Biochemist: The target is the bacillithiol system redox-active protein YtxJ from a Flavobacteriaceae bacterium, possibly just one domain of it: MGLFDIFSKNEASTYKWNFIESTEALSFVIEQSENKTVVLVKHSTRCGISASVLRKLEAKIAEIEYPDHLFCMIKVIENREVSNEVVSRFGVQHESPQLLVLKNKAVQRHGSHYDVLTIDF

The starting binder is a nanobody, numbered sequentially along its chain: QVQLAETGGGLVQPGGARTLSCAASESISSFRMMGWYRQAPGKPRELVAEIFRNDFAYYGDSLKGRFTISRDNAANTVNLQMNNLAPEDTALYYCNALRKVSSDYAEYWGQGTQVTVSS

The two are predicted to dock like this:
């Protein structure tokens, strides 16, 4: 057993993206917001700004543990119907990238573009 | 017009340390993000570090662990602490800031400060 193994066991955040690919999955995640903080991210696979912001957001999430959070992603080009349902359900104008914080089935905070990186959750 | 002024550049020995400072003509709390970029001769400008209003900091891939960006609201500066400097860190270092204007962003740049790491 090496000394580095002992001191290098430093747990980083274990977040994973839960991809929301149906309106039924969206409804399930909204229900989960009664027990967890849901971080719902809209990402465009055709937009360089969205990719850049996503990389930085992932670095931010990895800094600490979020045991009571659920990280969800909607790929807005591939799953347009889900993205539109978020607008219908919450009345938040669609933008990409966009981050919405859900608690108790309601949007607590949201931000778009570079503001995504300034939202606390 | 917003002015950004970098200080702290100069000649440094390999393995040395240096702190760059960026003073703004307006409150740094008015910017969504302030950061540092660098450009070595013949290379594209690259991100070194940026810090957001909520103190989230993001670093260029090769620079994490050696460089630390911080905000000093009392001095109205954003500072870059650079450690273990090597010749490949030789570059013109620019301060950068973003302010949200309506639905867009205004971007501001300083004139840059040269950091030269002797070989």
């Amino acid at each position: 057993m090496g000394l580095f193994d002992i001191f290098s066991k430093n747990e980083a955040s274990t977040y994973k993206w839960n991809f929301i690919e149906s309106t039924e999955a969206l409804s399930f995640v909204i229900e989960q917001s009664e027990n967890k903080t849901v971080v719902l991210v809209k990402h465009s696979t055709r937009c360089g700004i969205s990719a850049s912001v996503l990389r930085k957001l992932e670095a931010k999430i990895a800094e600490i543990e979020y045991p009571d959070h659920l990280f969800c992603m909607i790929k807005v080009i591939e799953n347009r119907e889900v993205s539109n349902e978020v607008v219908s359900r919450f009345g938040v104008q669609h933008e990409s990238p966009q981050l919405l914080v859900l608690k108790n089935k309601a949007v607590q905070r949201h931000g778009s573009h570079y503001d995504v990186l300034t939202i606390d959750f | 017009q917003v002015q950004l002024a970098e200080t702290g550049g100069g000649l440094v020995q390999p393995g040395g340390a240096r702190t760059l400072s960026c003073a703004a003509s307006e409150s740094i709390s008015s910017f969504r993000m302030m950061g540092w970029y660098r450009q070595a001769p013949g290379k594209p400008r690259e991100l070194v570090a940026e810090i957001f209003r909520n103190d989230f900091a993001y670093y260029g891939d090769s620079l994490k662990g050696r460089f630390t960006i911080s905000r000093d609201n009392a001095a109205n500066t954003v500072n870059l602490q650079m450690n273990n400097l090597a010749p490949e860190d030789t570059a013109l270092y620019y301060c950068n800031a973003l302010r949200k204007v309506s639905s867009d962003y205004a971007e501001y740049w300083g004139q840059g400060t040269q950091v030269t790491v002797s070989s």

How does it sit?

Structural biologist: Its CDR2 loop lies against two helical stretches of the target, one bearing Lys56, Ala59 and Lys60, the other Leu117 and Thr118. CDR3 meets the target's Tyr114, and the binder's Arg32 and Lys100 form salt bridges with the target's Asp115. All structures and binding effects here are computed, so however reasonable they sound, none is a measurement.

Biochemist: The binder's Glu50, in CDR2, lies against the target's Lys56 and forms a salt bridge with it. Does Glu50 to Tyr damage the interface?

Structural biologist: Yes, predicted binding suffers badly, and no reliable pose emerges. Tyrosine is bulkier and uncharged, so it probably cannot replace that pairing. The starting design remains our parent sequence.

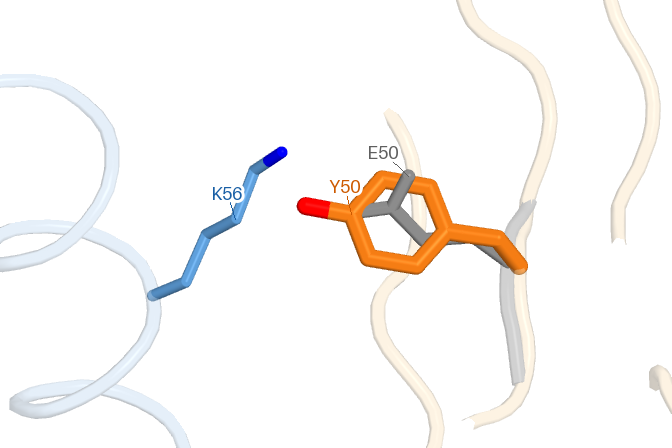
Glu50 to Tyr overlaid on the parent pose by target Lys56, with the old side chain gray, the new one orange and the target blue. In every panel, a dashed line is a polar contact in that particular model; only those that persist from model to model count as bonds in the text.

Biochemist: The binder's Asn54 hydrogen-bonds to the backbone of target Leu117 and Thr118, while its Leu98 rests on target Tyr114. Asn54 to Gly with Leu98 to Ile: good idea or bad?

Structural biologist: Good; predicted affinity rises, and this becomes the parent sequence. Gly54 makes no lasting contact, Ile98 keeps Tyr114, and the binder's Phe56 trades target Leu117 for Ala59. Glycine may let CDR2 settle differently, but neither substitution can be credited alone.

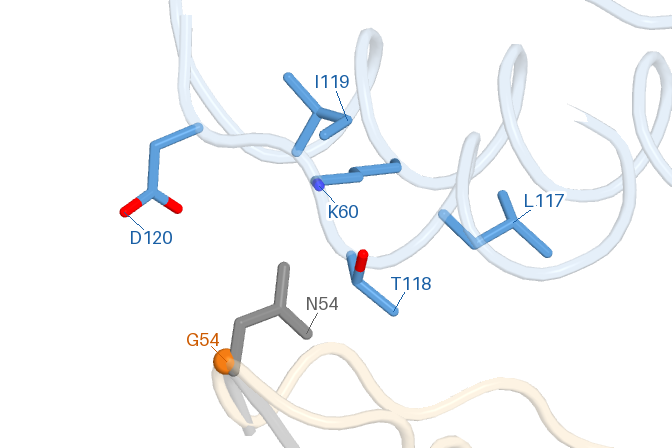
Asn54 to Gly near target Leu117 and Thr118.

Biochemist: Our Arg53 grazes Leu117 and Thr118. Our Tyr105, in CDR3, packs against the target's His113 and Tyr114 and hydrogen-bonds to its Asp115 and Ser112 backbone. Does Arg53 to Asn with Tyr105 to Trp favour binding?

Structural biologist: It disfavours it in the prediction. Asn53 touches Thr118 and Trp105 still packs, but the tyrosine's hydrogen bonds vanish, as does the Lys100 salt bridge. Those polar losses may explain the drop.

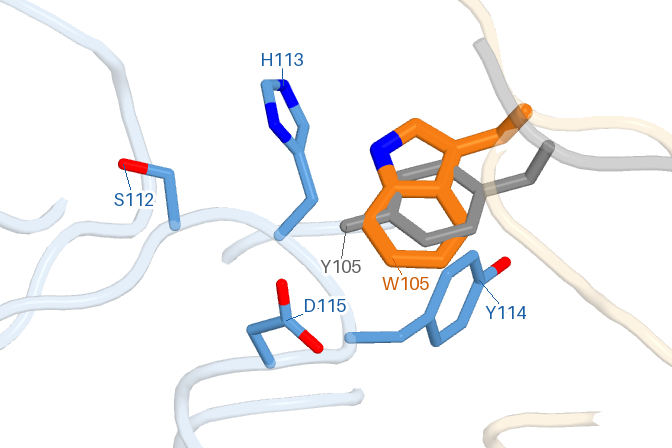
Tyr105 to Trp beside target Ser112, His113, Tyr114 and Asp115.

Biochemist: Take those two positions again, plus Arg32 in CDR1, which pairs with Asp115. Is binding better with Arg32 to Trp, Arg53 to Lys and Tyr105 to Met?

Structural biologist: No, it is predicted to be far worse, with no dependable pose. Methionine lacks tyrosine's ring and hydroxyl, and tryptophan may crowd position 32, though the effects are inseparable.

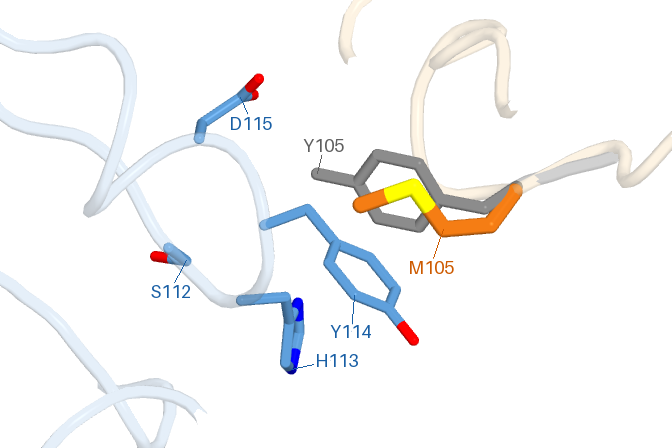
Tyr105 to Met overlaid on the parent pose, with target Ser112 through Asp115.

Biochemist: Our Phe56 spans the target's Lys56, Ala59, Lys60 and Glu63. After Phe56 to Val, with Arg53 to Asn at the edge near Thr118, does the binder attach better?

Structural biologist: No, far less well in the model, and its placement becomes uncertain. Valine is probably too short to cover that helix face, though Asn53 may contribute.

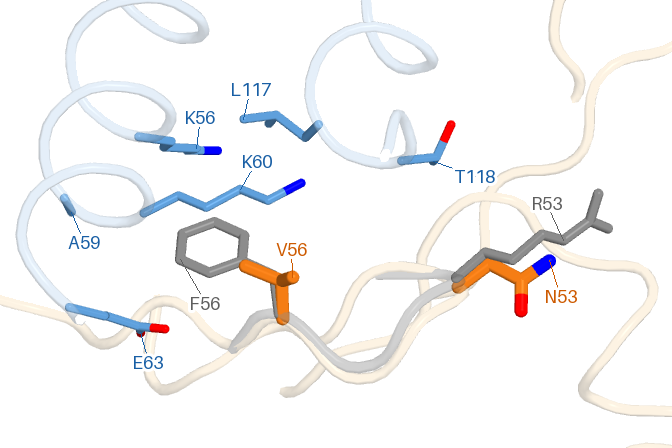
Phe56 to Val and Arg53 to Asn overlaid on the parent pose, with target Lys56, Lys60 and Thr118.

Biochemist: Does Arg32 to Val, at the salt bridge with Asp115, harm the interface?

Structural biologist: No, it likely benefits binding, and the parent sequence takes it up. Val32 sits against the target's Tyr114, and Phe56 regains Leu117. A compact hydrophobic group seems more useful here than a second positive partner for Asp115, which already has Lys100.

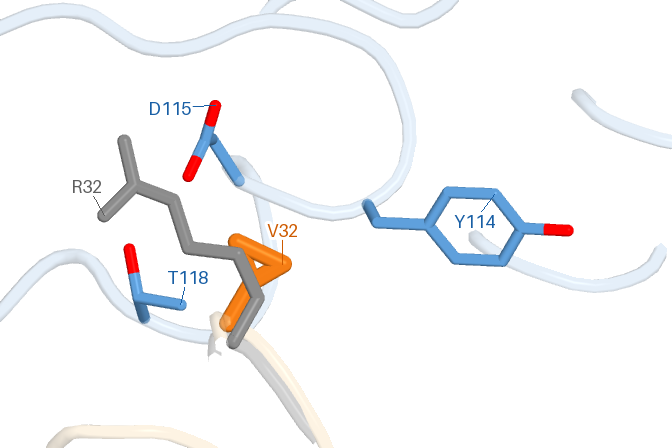
Arg32 to Val near target Tyr114, Asp115 and Thr118.

Biochemist: Our Phe52 rests on Leu117, Ala57 brushes Glu63, and Tyr105 holds the Ser112 to Asp115 stretch. Phe52 to Val, Ala57 to Asn and Tyr105 to Arg: good or bad?

Structural biologist: Bad; predicted binding drops steeply, leaving no trustworthy pose. Removing aromatic rings from both CDR2 and CDR3 plausibly costs too much packing.

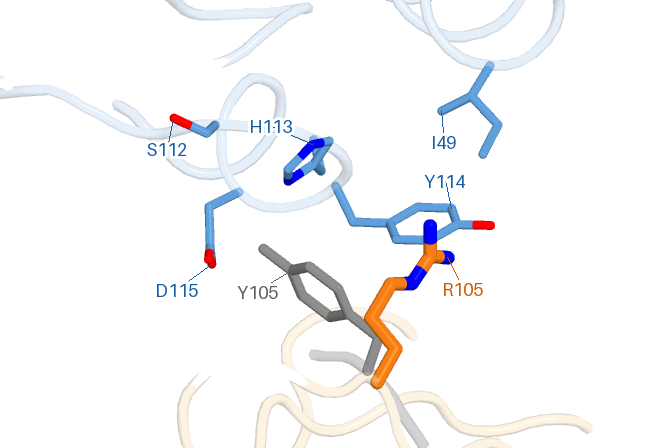
Tyr105 to Arg overlaid on the parent pose, with target Ile49 and Ser112 through Asp115.

Biochemist: Val32 now touches Tyr114, Arg53 touches Thr118, and Phe56 bridges the Lys56 helix and Leu117. Do Val32 to Ser, Arg53 to Leu and Phe56 to Glu together favour binding?

Structural biologist: They strongly disfavour it computationally, and the binder finds no settled position. Glutamate might seem suited to the target's lysines, but their long hydrocarbon stems may prefer a ring, and Glu63 could repel it. The other substitutions may share the blame.

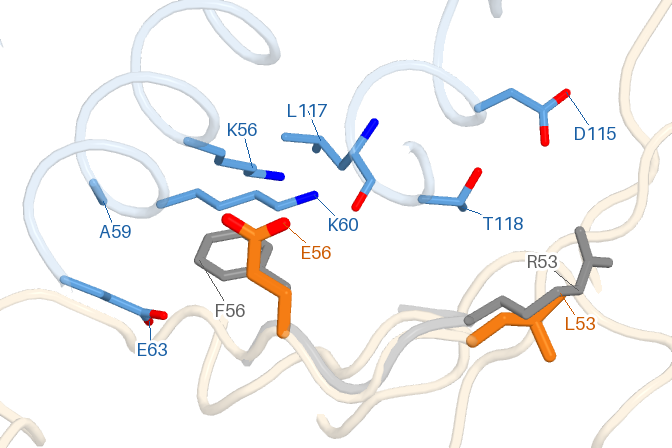
Phe56 to Glu and Arg53 to Leu overlaid on the parent pose, with target Lys56, Lys60, Glu63 and Thr118.

Biochemist: Phe52 and Phe56 both contact Leu117. Does the binder do better with Phe52 to Met and Phe56 to Arg?

Structural biologist: No, much worse by prediction, without a credible pose. Flexible chains replace flat rings, and arginine would bring positive charge close to the target's lysines.

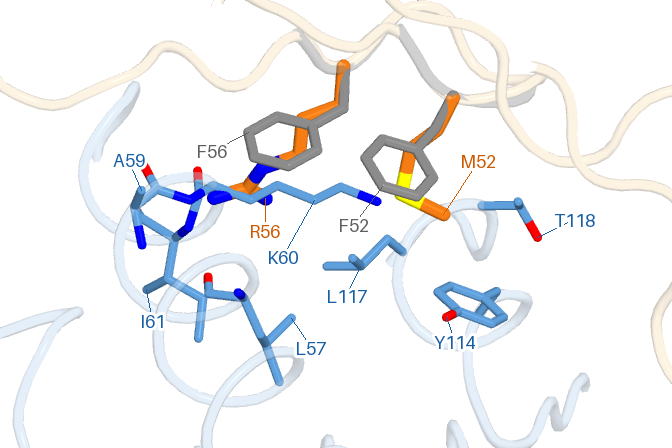
Phe56 to Arg and Phe52 to Met overlaid on the parent pose, with target Lys60, Tyr114 and Leu117.

Biochemist: Our Tyr58 lies on the target's Lys56 and Ala59. Is attachment stronger after Tyr58 to Asp, together with Phe52 to Trp over Leu117?

Structural biologist: No, it is expected to be far weaker, and no convincing pose appears. Aspartate would leave that part of the helix uncovered, although this pair alone cannot tell us which substitution matters.

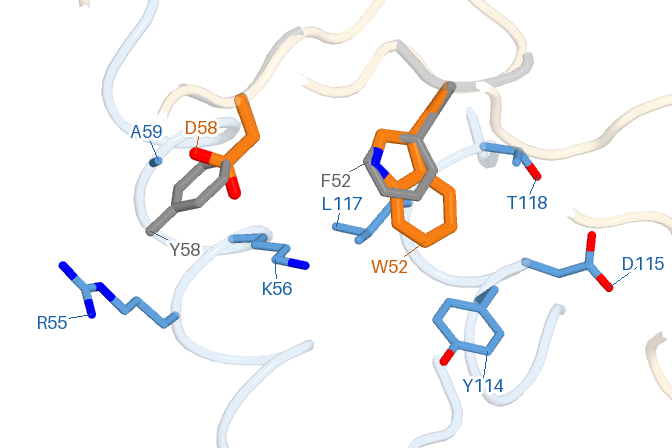
Phe52 to Trp and Tyr58 to Asp overlaid on the parent pose, with target Lys56, Ala59, Tyr114 and Leu117.

Biochemist: Back to the rings on Leu117, the Lys56 helix and the Ser112 stretch. Do Phe52 to Met, Phe56 to Asp and Tyr105 to Phe damage the interface?

Structural biologist: Yes, binding likely suffers severely; the pose is unresolved. Both CDR2 phenylalanines are gone, and Phe105 has no hydroxyl for hydrogen bonding. Any of these could matter.

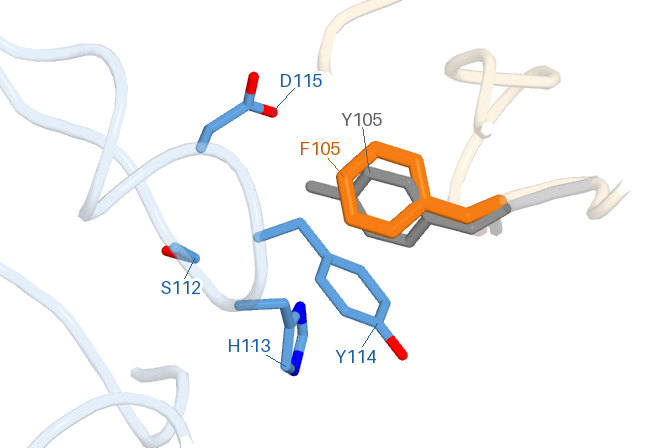
Tyr105 to Phe overlaid on the parent pose, with target Ser112 through Asp115.

Biochemist: And Phe56 to Gln alone, where the ring covers Lys56, Ala59, Lys60, Glu63 and Leu117: good or bad?

Structural biologist: Bad; computed affinity falls sharply, again with no reliable pose. This variant isolates position 56. Even an uncharged polar replacement is poorly tolerated, suggesting that the broad hydrophobic ring is what counts.

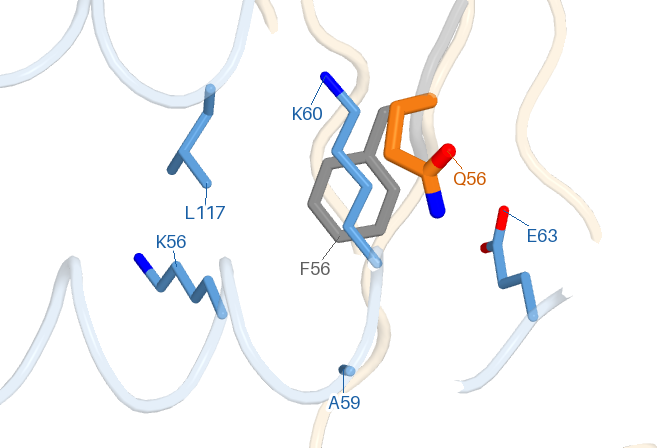
Phe56 to Gln overlaid on the parent pose, with target Lys56, Ala59, Lys60, Glu63 and Leu117.

Biochemist: Phe56 and Tyr58 share the target's Lys56 and Ala59. Does swapping them, Phe56 to Tyr and Tyr58 to Phe, favour binding?

Structural biologist: It is predicted to disfavour it. Tyr56 hydrogen-bonds to the backbone of target Lys56 and Lys60 but leaves Ala59, while Phe58 additionally reaches Arg55. The contacts do not clearly explain the decline; burying a hydroxyl may cost more than its bonds return.

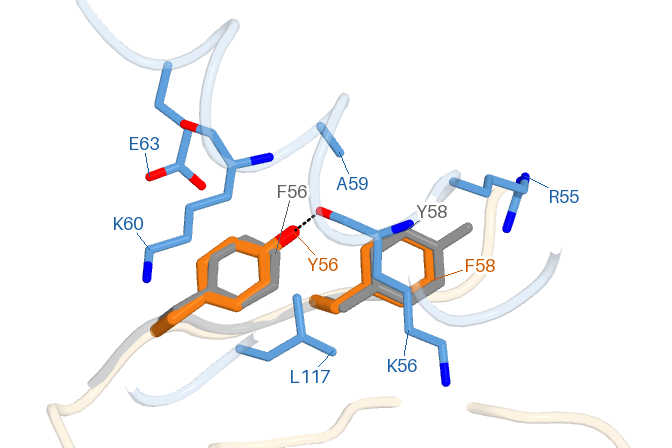
Phe56 to Tyr and Tyr58 to Phe against target Arg55, Lys56, Ala59 and Lys60.

Biochemist: With Tyr58 on that helix and Ile98 on Tyr114, is binding better after Tyr58 to Trp and Ile98 to Val?

Structural biologist: No, the model has it worse. Trp58 adds Arg55 and Val32 picks up Asp115, but Val98 only skims Tyr114. The shorter side chain may loosen that packing, though tryptophan could also be responsible.

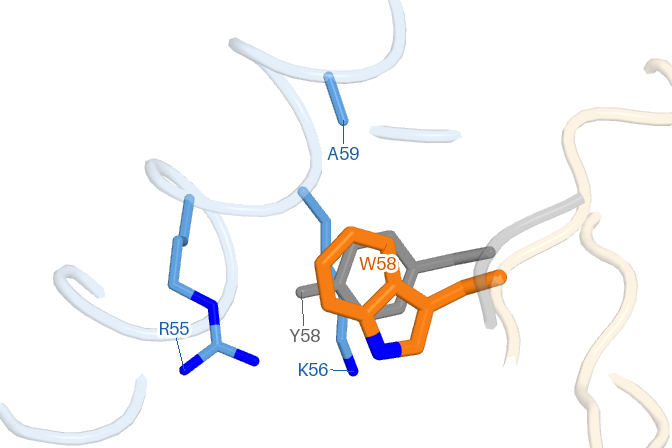
Tyr58 to Trp beside target Arg55, Lys56 and Ala59.

Biochemist: Our Ile28 in CDR1 and Glu107 in CDR3 have no stable target contact, while Phe52 sits on Leu117. After Ile28 to Val, Phe52 to Trp and Glu107 to Lys, does the binder attach better?

Structural biologist: Yes, it is predicted to, and all three enter the parent sequence. Trp52 covers both Tyr114 and Leu117, and Lys107 hydrogen-bonds to Tyr114. Val28 stays out of contact, and Phe56 lets go of Leu117. Enclosing Tyr114 more fully may be the gain, but the credit cannot be divided. Since Trp52 is tolerated here, Asp58 looks the likelier problem in their earlier pairing.

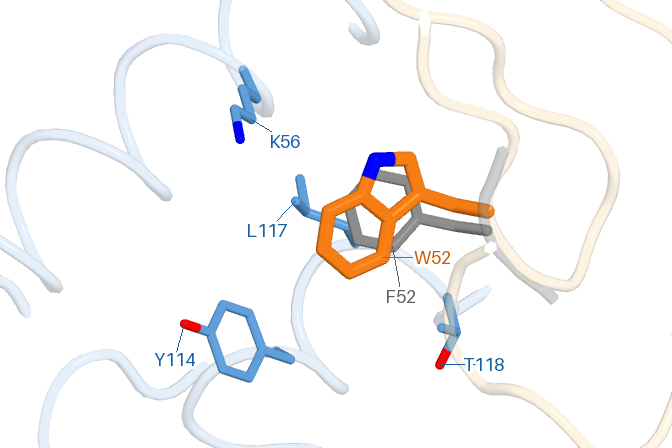
Phe52 to Trp near target Lys56, Tyr114, Leu117 and Thr118.

Biochemist: Tyr105 still packs and hydrogen-bonds along Ser112 to Asp115. Does Tyr105 to Val hurt the interface?

Structural biologist: Yes, predicted binding suffers greatly. Val105 touches only Tyr114, and Val32, Ile98 and Lys107 all lose their hold on that residue. The binder's tyrosine apparently steadies its neighbours as well as making its own contacts.

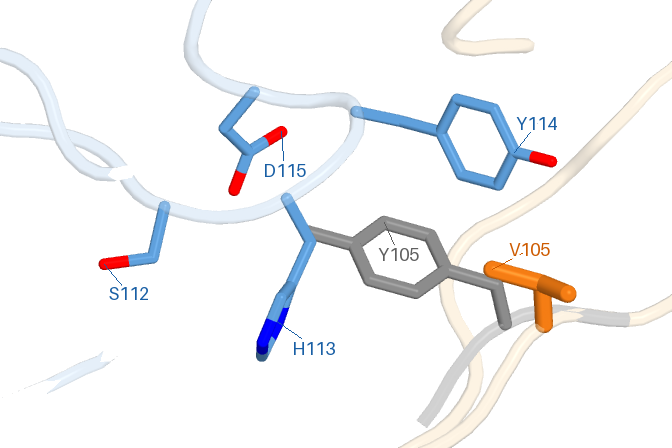
Tyr105 to Val beside target Ser112, His113, Tyr114 and Asp115.

Biochemist: Ser103 and Ala106 in CDR3 make no persistent contact. Ser103 to Gly with Ala106 to Tyr: good or bad?

Structural biologist: Neither, really; predicted binding holds steady, so the parent sequence stays. Neither new residue engages the target, which probably explains it.

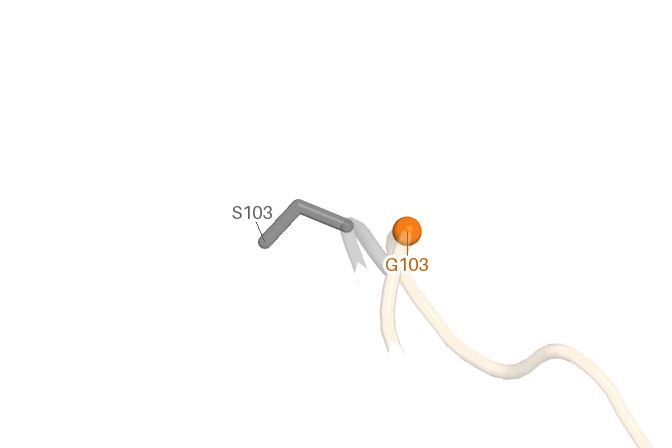
Ser103 to Gly, with no target residue near enough to draw.

Biochemist: Ala57 only brushes Glu63, and Ala106 is clear of the target. Does Ala57 to Arg with Ala106 to Tyr favour binding or disfavour it?

Structural biologist: Neither, the prediction suggests, and they are not kept. Phe56 recovers Leu117, but Tyr106 remains uninvolved and Arg57 forms no salt bridge with Glu63, seemingly lying too far to the edge.

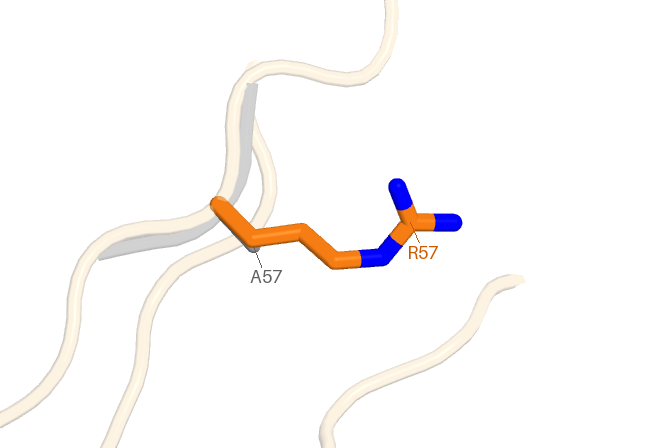
Ala57 to Arg, with no target residue close enough to show.

Biochemist: Which design comes out best overall?

Structural biologist: The one carrying Val28, Val32, Trp52, Gly54, Ile98 and Lys107. It has a confidently modelled interface and is predicted to bind far better than the start.

Its sequence is: QVQLAETGGGLVQPGGARTLSCAASESVSSFVMMGWYRQAPGKPRELVAEIWRGDFAYYGDSLKGRFTISRDNAANTVNLQMNNLAPEDTALYYCNAIRKVSSDYAKYWGQGTQVTVSS

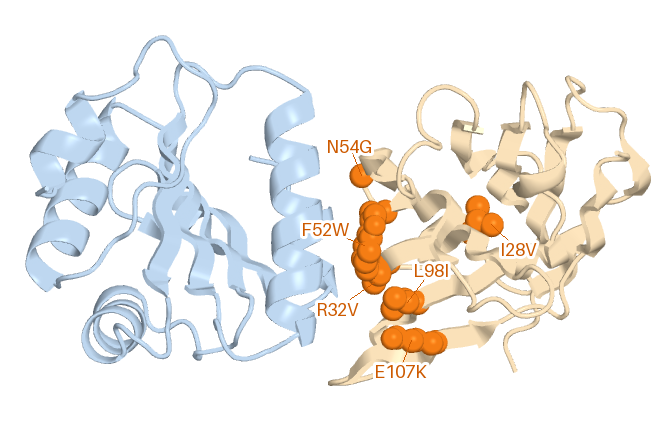
The final complex, with the target pale blue, the binder pale orange and side chains that differ from the start as orange spheres.

Biochemist: So what does this target want from a binder?

Structural biologist: The predictions favour covering two patches. On the helix bearing the target's Lys56, they favour the binder's Glu50 for the salt bridge, with Phe56 and Tyr58 lying along the helix face. Around the target's Tyr114, they favour compact hydrophobic Val32 and Ile98, a large aromatic at 52 that also reaches Leu117, and a hydrogen bond from Lys107, though the last three were only changed alongside others. The binder's Tyr105 supplies both packing and hydrogen bonds, while Lys100 pairs with the target's Asp115.

They argue against giving up the charge at 50, putting small or polar side chains in place of Phe56, or replacing Tyr105. Variants without a ring at 52 or 58 also fare poorly, though always with other substitutions present. Adding bulk at peripheral positions such as 57 and 106 brings no predicted benefit.